# Recognition of a TfoX domain by a helical minibinder

The target was a TfoX N-terminal domain-containing protein from the Bacteroidota/Chlorobiota group: MAYDEHLGDRIRQILKSKTVPFHDKKMMGGLVFMVNDKMCCGIHIDKKFGDSLLMAKIGVEAYEQEIHKEECLPMDFTGRPMKGYIFVTPKGFDMDADLDYWIDKAVGYNKTLTK

The starting design was an 80-residue minibinder: MSEAERRARLERYVRRIRRLIRRLERLLRRRASARRFLRLAREIERLFRRVRREFPPEEVEDAIADLFWEYRIINSEFNQ

The predicted pose of the binder on its target:
């Protein structure tokens, strides 16, 4: 199972409802949503976790506020996180309102990159 | 080293890493041997470490974090 296509569809519907132009980039093992030619958010299955992870690019300020939540994980490399990128576990997006929350954060940060 | 020289050097690393990630995804798609996949994966990780060591964090994070996430997607799929 490369990635959860239903979760991908949920994200597409949210982006459409927010009138956010996007295109998706399909990869072996994941799906990335590109907004303004930049990676905004995406999904993949993490076998160590055993389920889908949502990635959201929310910037350092939001990252520092959110990373300590139970449903949030850092994008870690060699024990040092790449701050501004956050993984969210299913508890954090199984409800549509919660998924909408994270997509809104990612879209909001993405808008700051084009100014 | 001048700012222009530093930027050019970082861009060369980024281009190399991107090329290797594309090759890694092709190995996965073609179901190449685990040995070939892991050898290339180790080279990519070595380059990530080198870039993070050689450049200020502000320049590095913006340049390579998207690439690292792509790498993580491919590596996670391989470990299935």
């Amino acid at each position: 199972m490369a990635y959860d296509e239903h979760l991908g569809d949920r994200i597409r519907q949210i982006l459409k409802s927010k009138t956010v132009p996007f295109h998706d980039k399909k990869m072996m093992g994941g799906l990335v949503f590109m907004v303004n030619d930049k990676m905004c958010c995406g999904i993949h299955i993490d076998k160590k976790f055993g389920d889908s992870l949502l990635m959201a690019k929310i910037g350092v300020e939001a990252y520092e506020q959110e990373i300590h939540k139970e449903e949030c994980l850092p994008m870690d490399f060699t024990g040092r996180p790449m701050k501004g990128y956050i993984f969210v576990t299913p508890k954090g997006f199984d409800m549509d309102a919660d998924l909408d929350y994270w997509i809104d954060k990612a879209v909001g940060y993405n808008k700051t990159l084009t100014k | 080293m001048s700012e222009a020289e530093r930027r050019a050097r970082l861009e060369r690393y980024v281009r190399r890493i991107r090329r290797l990630i594309r090759r890694l995804e092709r190995l996965l798609r073609r179901r190449a041997s685990a040995r070939r996949f892991l050898r290339l994966a180790r080279e990519i990780e070595r380059l990530f470490r080198r870039v993070r060591r050689e450049f200020p964090p502000e320049e590095v994070e913006d340049a390579i974090a998207d690439l690292f996430w792509e790498y993580r997607i491919i590596n996670s799929e391989f470990n299935q």

Every structure and binding outcome described here was computed, not measured.

The site was a methionine-rich sheet bordered by loops. The binder's third helix lay across the strands, its first helix met target Met28, and its second met the target loop around Phe77. Each mutant was made from the incumbent, the best design so far, and compared with it.

## The sheet and its neighbouring loops

D66Y replaced an aspartate in the third helix that touched target Met39, paired with Lys57 and hydrogen-bonded to Tyr85. The modelled interaction got stronger, and this mutant became the incumbent. The tyrosine lay against target Lys25, Met27 and Met39, while binder Asp62 took over the salt bridge. The gain probably came from covering nonpolar surface without leaving the lysine unpaired.

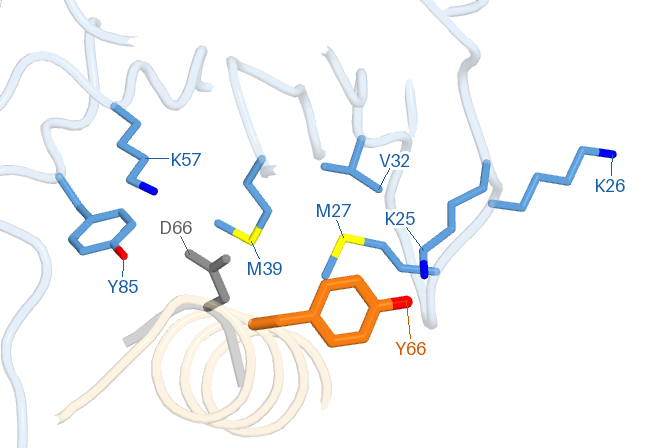
D66Y is shown near target Lys25, Met27, Met39 and Lys57, with the old side chain gray, the new one orange and target residues blue. The close-ups each come from a single predicted structure, whose polar contacts are dashed; a bond that most other predictions lack is treated as absent in the text.

R52E/F68D changed a second-helix arginine beside target Arg80 and a third-helix phenylalanine against Met75, Asp76, Phe77 and Met82. The modelled interaction became far weaker. No reliable placement emerged for the binder. A carboxylate may have been costly on this largely nonpolar patch, but neither mutation was tested alone.

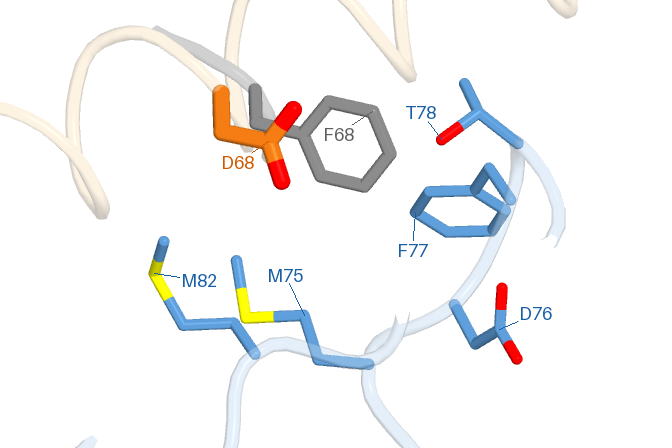
F68D is shown with target Met75, Asp76, Phe77 and Met82.

E61K/I73P altered a glutamate that grazed target Tyr85 and an isoleucine resting on Gly29 and His44. A much weaker modelled interaction followed. The lysine reached target Met82, Lys83 and Tyr85, while the proline kept only His44. Proline lacks a backbone amide hydrogen and may have disturbed the third helix.

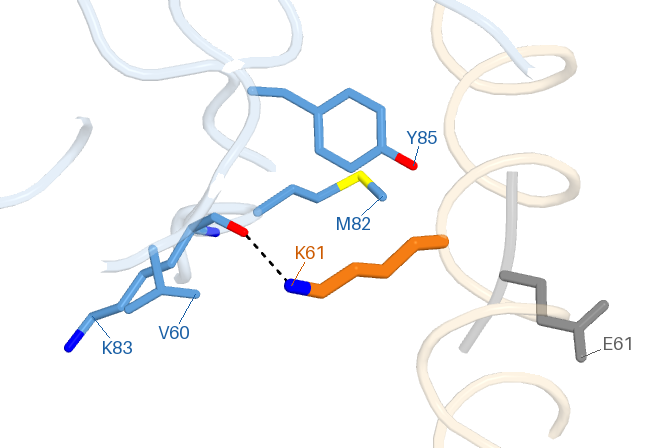
E61K is shown with target Met82, Lys83 and Tyr85.

## The middle of the third helix

In W69T/R72S, the original tryptophan sat among target Met27, Val32, Met39, Met55, Met75 and Phe87 and hydrogen-bonded to His44, and the arginine touched Phe87. The modelled interaction weakened sharply, and the binder's position became uncertain. Two short polar side chains presumably left much of this hydrophobic pocket uncovered.

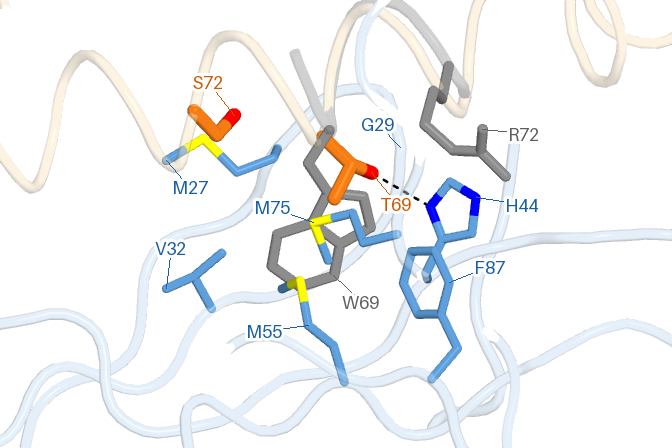
W69T/R72S is shown with target Val32, His44, Met55 and Phe87.

F48V/R72Q exchanged a second-helix ring that met target Phe77, along with the arginine on Phe87. This made the modelled interaction far weaker. The binder docked differently, with the valine just reaching target Met28 and the glutamine on Met27, suggesting that one or both original residues helped set its orientation.

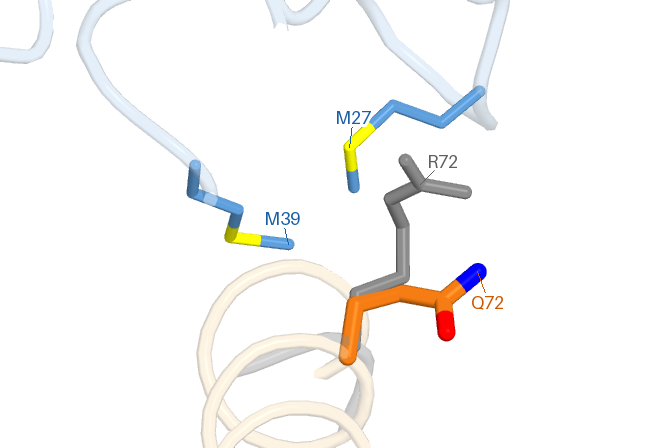
R72Q is shown near target Met27 and Met39, with the old binder laid onto the new pose.

V60I/W69F involved a valine at the fringe of target Met82 and the tryptophan in the pocket. The modelled interaction was much weaker. The isoleucine only brushed target Phe77. Phenylalanine stayed in the pocket but lost target Met39, Met75 and the hydrogen bond to His44, so an aromatic ring alone seemed insufficient.

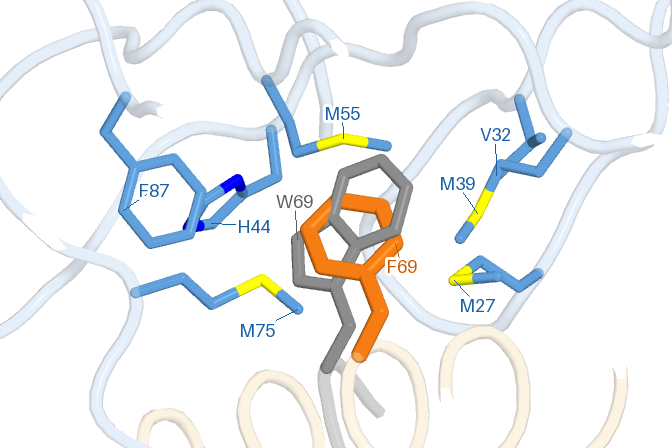
W69F is shown with target Met39, His44, Met55 and Met75.

E70P/R72E replaced a glutamate that touched target Met27 and bonded to the Met28 backbone, together with the arginine on Phe87. The modelled interaction got weaker. In a changed binding mode, the proline met target Phe77, Thr78 and Met82, and the new glutamate paired with Lys25. Helix distortion or charge reversal could have caused the shift.

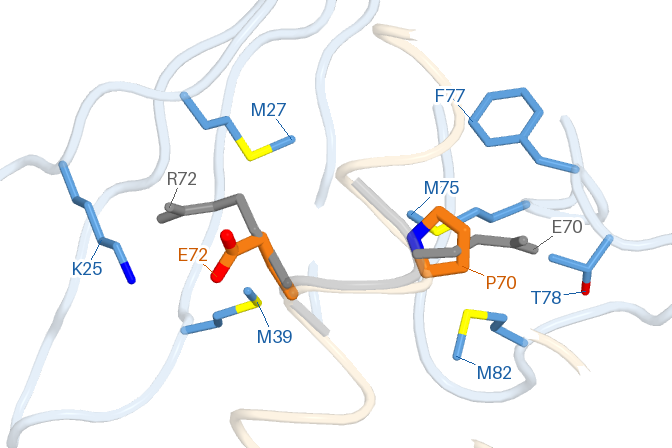
E70P/R72E is shown near target Lys25, Met27 and Phe77, with the old binder superposed on the new pose.

## The Phe77 loop and the binder's C-terminus

F68A/Q80Y changed the ring lying against target Met75, Asp76, Phe77 and Met82, and a terminal glutamine with no lasting partner. The modelled interaction strengthened, and both mutations joined D66Y in the incumbent. Alanine retained target Phe77, the tyrosine lay along Lys47 and Lys48, and binder Glu61 and Ile64 gained contact with target Met82. The smaller residue may have let its neighbours settle, or the new ring may have profited from the lysines' hydrocarbon stems.

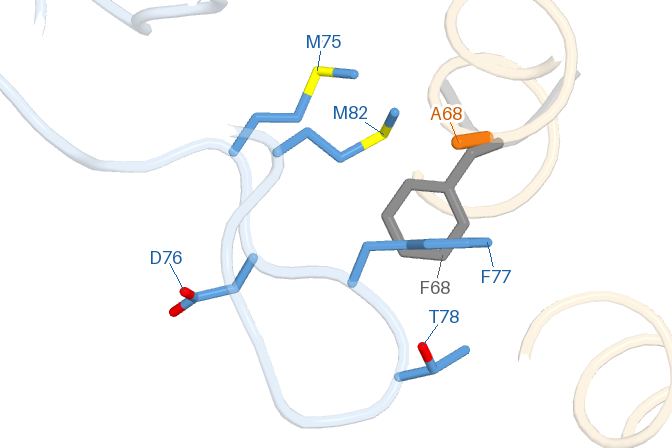
F68A is shown with target Met75, Phe77 and Met82.

F48Y/D62G altered the second-helix ring on target Phe77 and the aspartate bonded to Lys57 and Tyr85. The modelled interaction was essentially unchanged, so the incumbent stayed. Tyrosine kept the ring contact, while glycine lost both polar links. New packing of binder Ile44 and Ile64 against target Phe77 may have compensated.

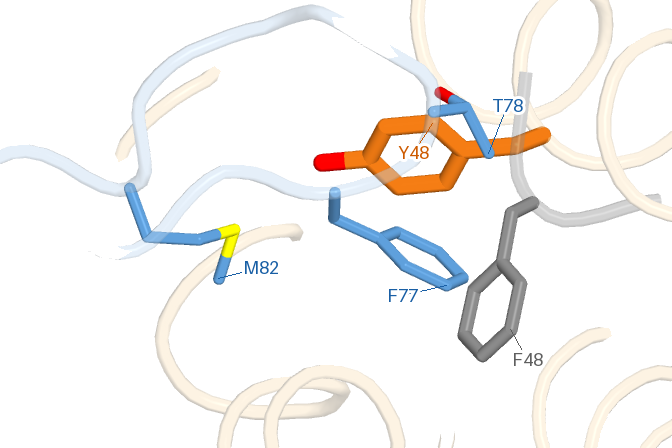
F48Y is shown with target Phe77, Thr78 and Met82.

## The central pocket and its rim

W69V changed only the tryptophan that spanned the pocket and bonded to target His44. The result was a weaker modelled interaction. Valine reached just Met27 and Met75 of the target, and was probably too short to fill the space.

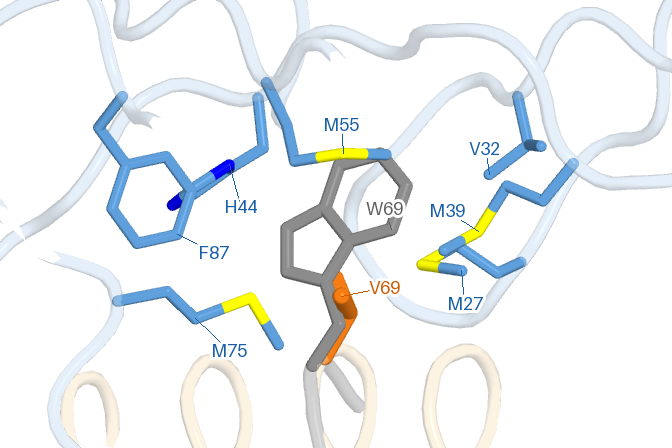
W69V is shown with target Met27, His44, Met55 and Met75.

A65W/E77G replaced two third-helix residues, an alanine on target Tyr85 and a glutamate against Met1 and Lys47. The modelled interaction weakened, even though the new tryptophan spread over target Met39, Met55, Met75, Met82, Tyr85 and Phe87. Glycine scarcely reached target Lys47, which binder Tyr80 also lost. The bulky ring may have displaced neighbouring contacts, or glycine may have loosened the helix end.

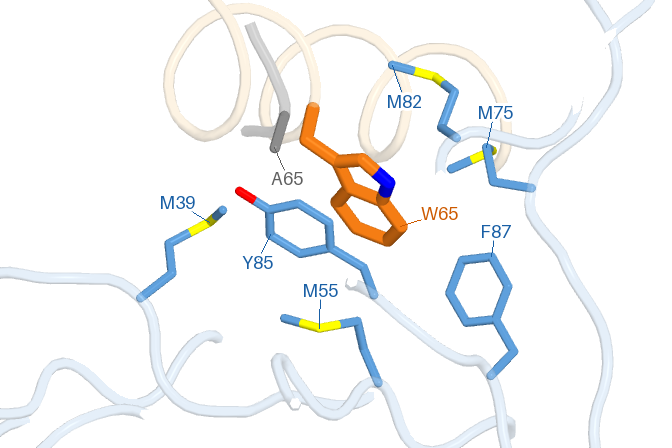
A65W is shown with target Met39, Met55, Met82 and Tyr85.

I73E substituted the isoleucine touching target Met1, Gly29 and His44. The modelled interaction became far weaker. Glutamate hydrogen-bonded to target His44 and touched Met28 and Gly29, but these contacts probably did not repay the cost of partly removing a charge from water.

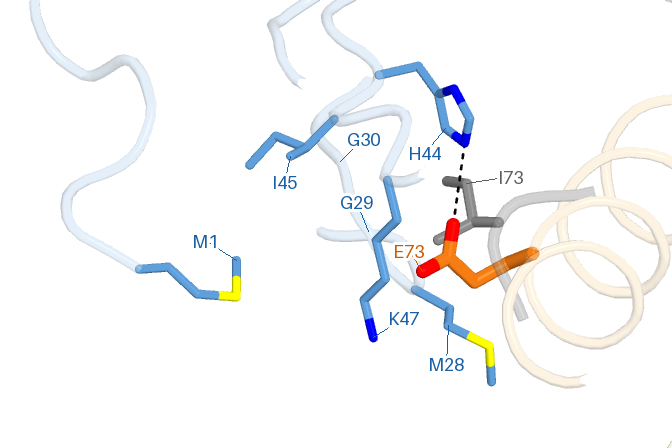
I73E is shown with target Met28, Gly29 and His44.

## Around target Lys57 and Thr78

D62N exchanged the aspartate that paired with target Lys57 and hydrogen-bonded to Tyr85. The modelled interaction weakened greatly. Asparagine made only marginal contact with either partner. The lost charge may have contributed, but glycine had been tolerated here alongside F48Y, so the contacts did not fully explain the result.

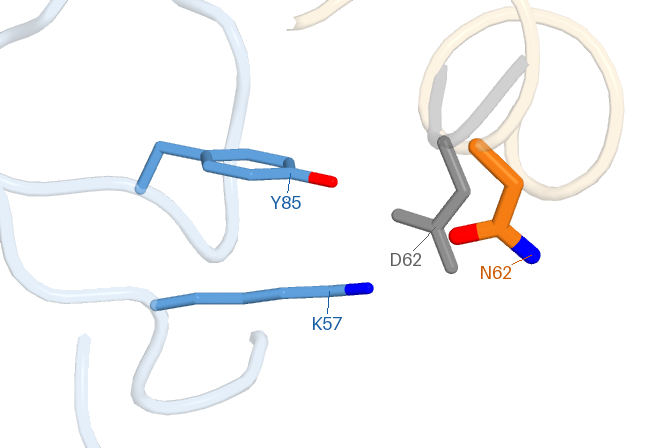
D62N is shown with target Lys57 and Tyr85.

F48W/R49Y changed second-helix neighbours that rested on target Phe77 and Thr78, respectively. The modelled interaction came out weaker. Tryptophan kept target Phe77, reached Met82 and hydrogen-bonded to Thr78, whereas tyrosine found no stable partner. Binder Arg52 lost its own bond to that threonine, suggesting that the new contacts came at the expense of existing ones.

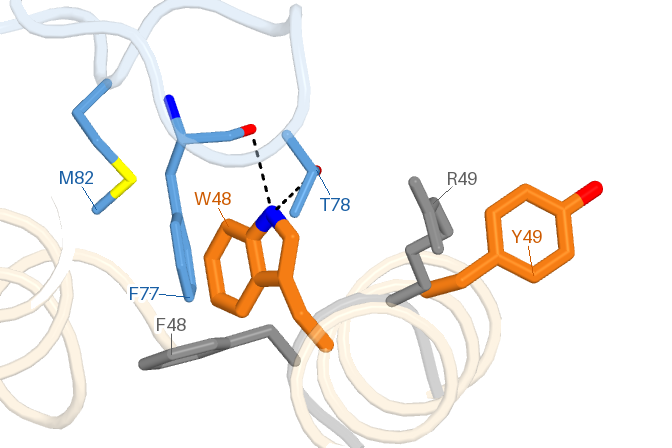
F48W/R49Y is shown with target Phe77, Thr78 and Met82.

R52Q/W69F replaced the pocket tryptophan and an arginine that bonded to target Thr78 and the backbone of Phe77 and Pro81. A far weaker modelled interaction resulted. Glutamine kept only the Thr78 bond, and phenylalanine could not hydrogen-bond to target His44. Both mutants containing W69F had now fared poorly, which cast suspicion on that mutation without isolating it.

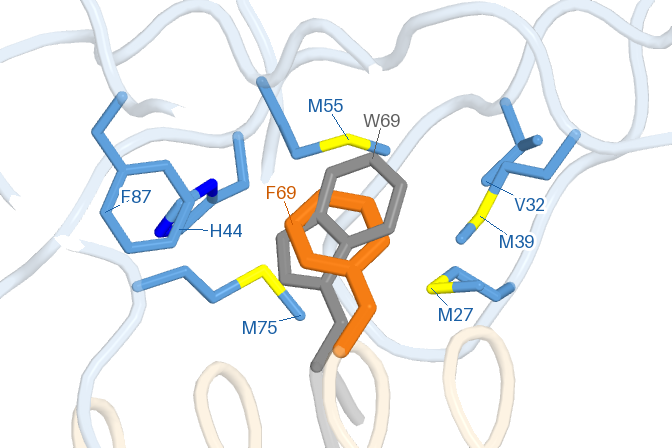
W69F is shown with target Val32, His44, Met55 and Phe87.

## From target Met75 to Asp46

A65M/R72I altered the alanine on target Tyr85 and the arginine that touched Phe87 and, in this incumbent, paired with Asp46. The modelled interaction got weaker. Methionine added contacts with target Met39, Met55, Met75 and Met82, while isoleucine met Met75 and Phe77. As with A65W, a larger residue at binder position 65 may have crowded the interface, although the salt bridge was also lost.

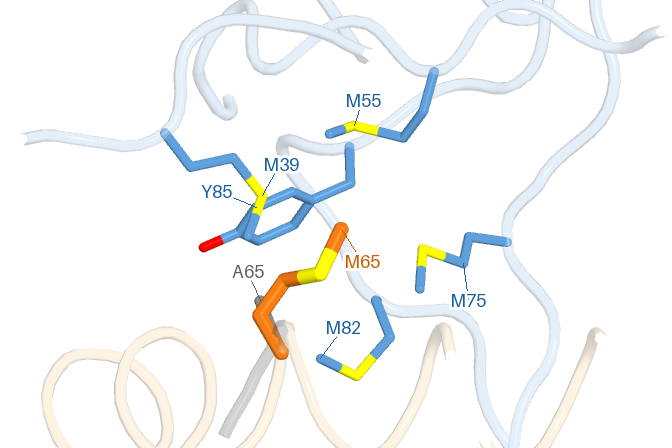
A65M is shown with target Met39, Met55, Met75 and Tyr85.

W69M/I73N exchanged the pocket tryptophan and the isoleucine against target Met1, Gly29 and His44. The modelled interaction held about level, and the incumbent was retained. Methionine reached target Met27, His44, Met55, Met75 and Phe87, and asparagine bonded to the Ile45 backbone. A flexible hydrophobic chain and a new bond from an uncharged neighbour apparently made up for the missing indole.

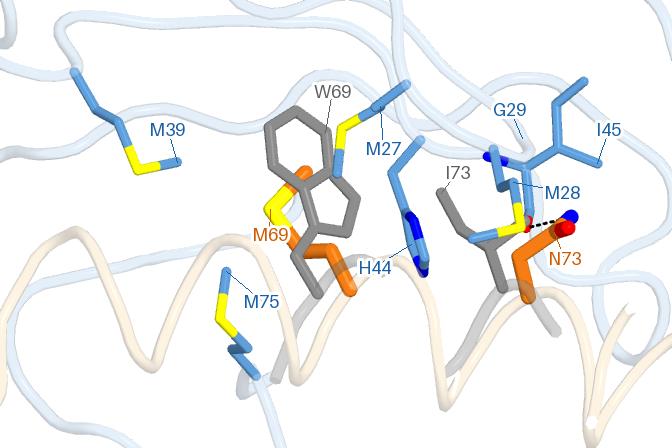
W69M/I73N is shown with target Met27, His44, Ile45 and Met75.

R72I/S76N changed the arginine at target Asp46 and Phe87, and a serine one turn along that skimmed Lys47 and Lys48. The modelled interaction grew stronger, and both mutations were kept. Isoleucine lay against target Met75 and Phe77, while asparagine touched Lys48 and hydrogen-bonded to Asp46. The pair plausibly added nonpolar packing while giving the aspartate a replacement partner. Since R72I had lost ground alongside A65M, it could not take the credit alone.

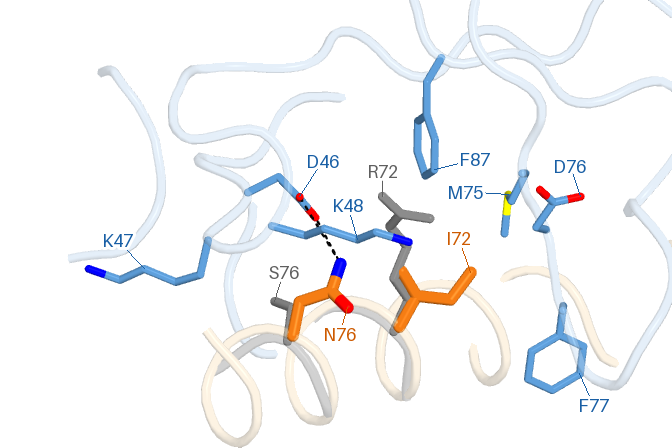
R72I/S76N is shown with target Asp46, Lys48, Met75 and Phe77.

## The interface as a whole

The best design carried D66Y/F68A/R72I/S76N/Q80Y and had a confidently predicted interface, with a modelled interaction far stronger than at the start. Its sequence was: MSEAERRARLERYVRRIRRLIRRLERLLRRRASARRFLRLAREIERLFRRVRREFPPEEVEDAIAYLAWEYIIINNEFNY

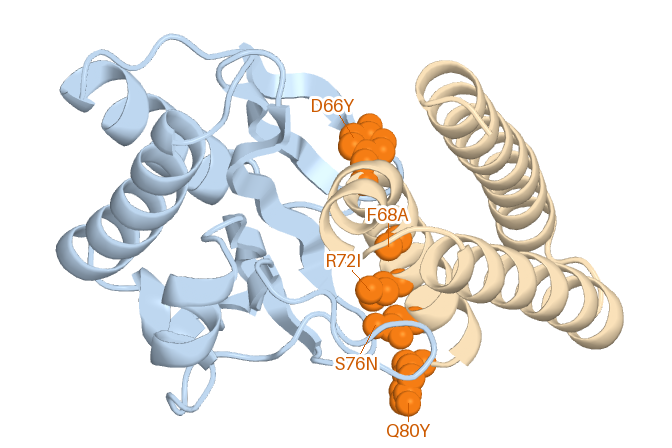
The final complex is shown with the target pale blue, the binder pale orange and the mutated side chains as orange spheres.

The predictions favored a helix presenting hydrophobic side chains to the target's methionines. Binder Trp69 filled the central pocket and bonded to target His44; methionine, paired with I73N, was the only replacement tried that matched it. Binder Tyr66 and Ile72 covered the flanks, with alanines at 65 and 68 and an uncharged residue at 73.

At the rim, the favored binder paired Asp62 with target Lys57, Asn76 with target Asp46, and Tyr80 with target Lys47 and Lys48. Its Phe48 and Arg52 held the target's Phe77 loop through ring packing and hydrogen bonds.

The predictions disfavored valine at binder position 69, glutamate at 73 and asparagine at 62. Less certainly, because the evidence came from double mutants, they argued against proline within the third helix, acidic residues at 52 and 68, phenylalanine or threonine at 69, and bulky residues at 65, where extra contacts did not bring a stronger modelled interaction.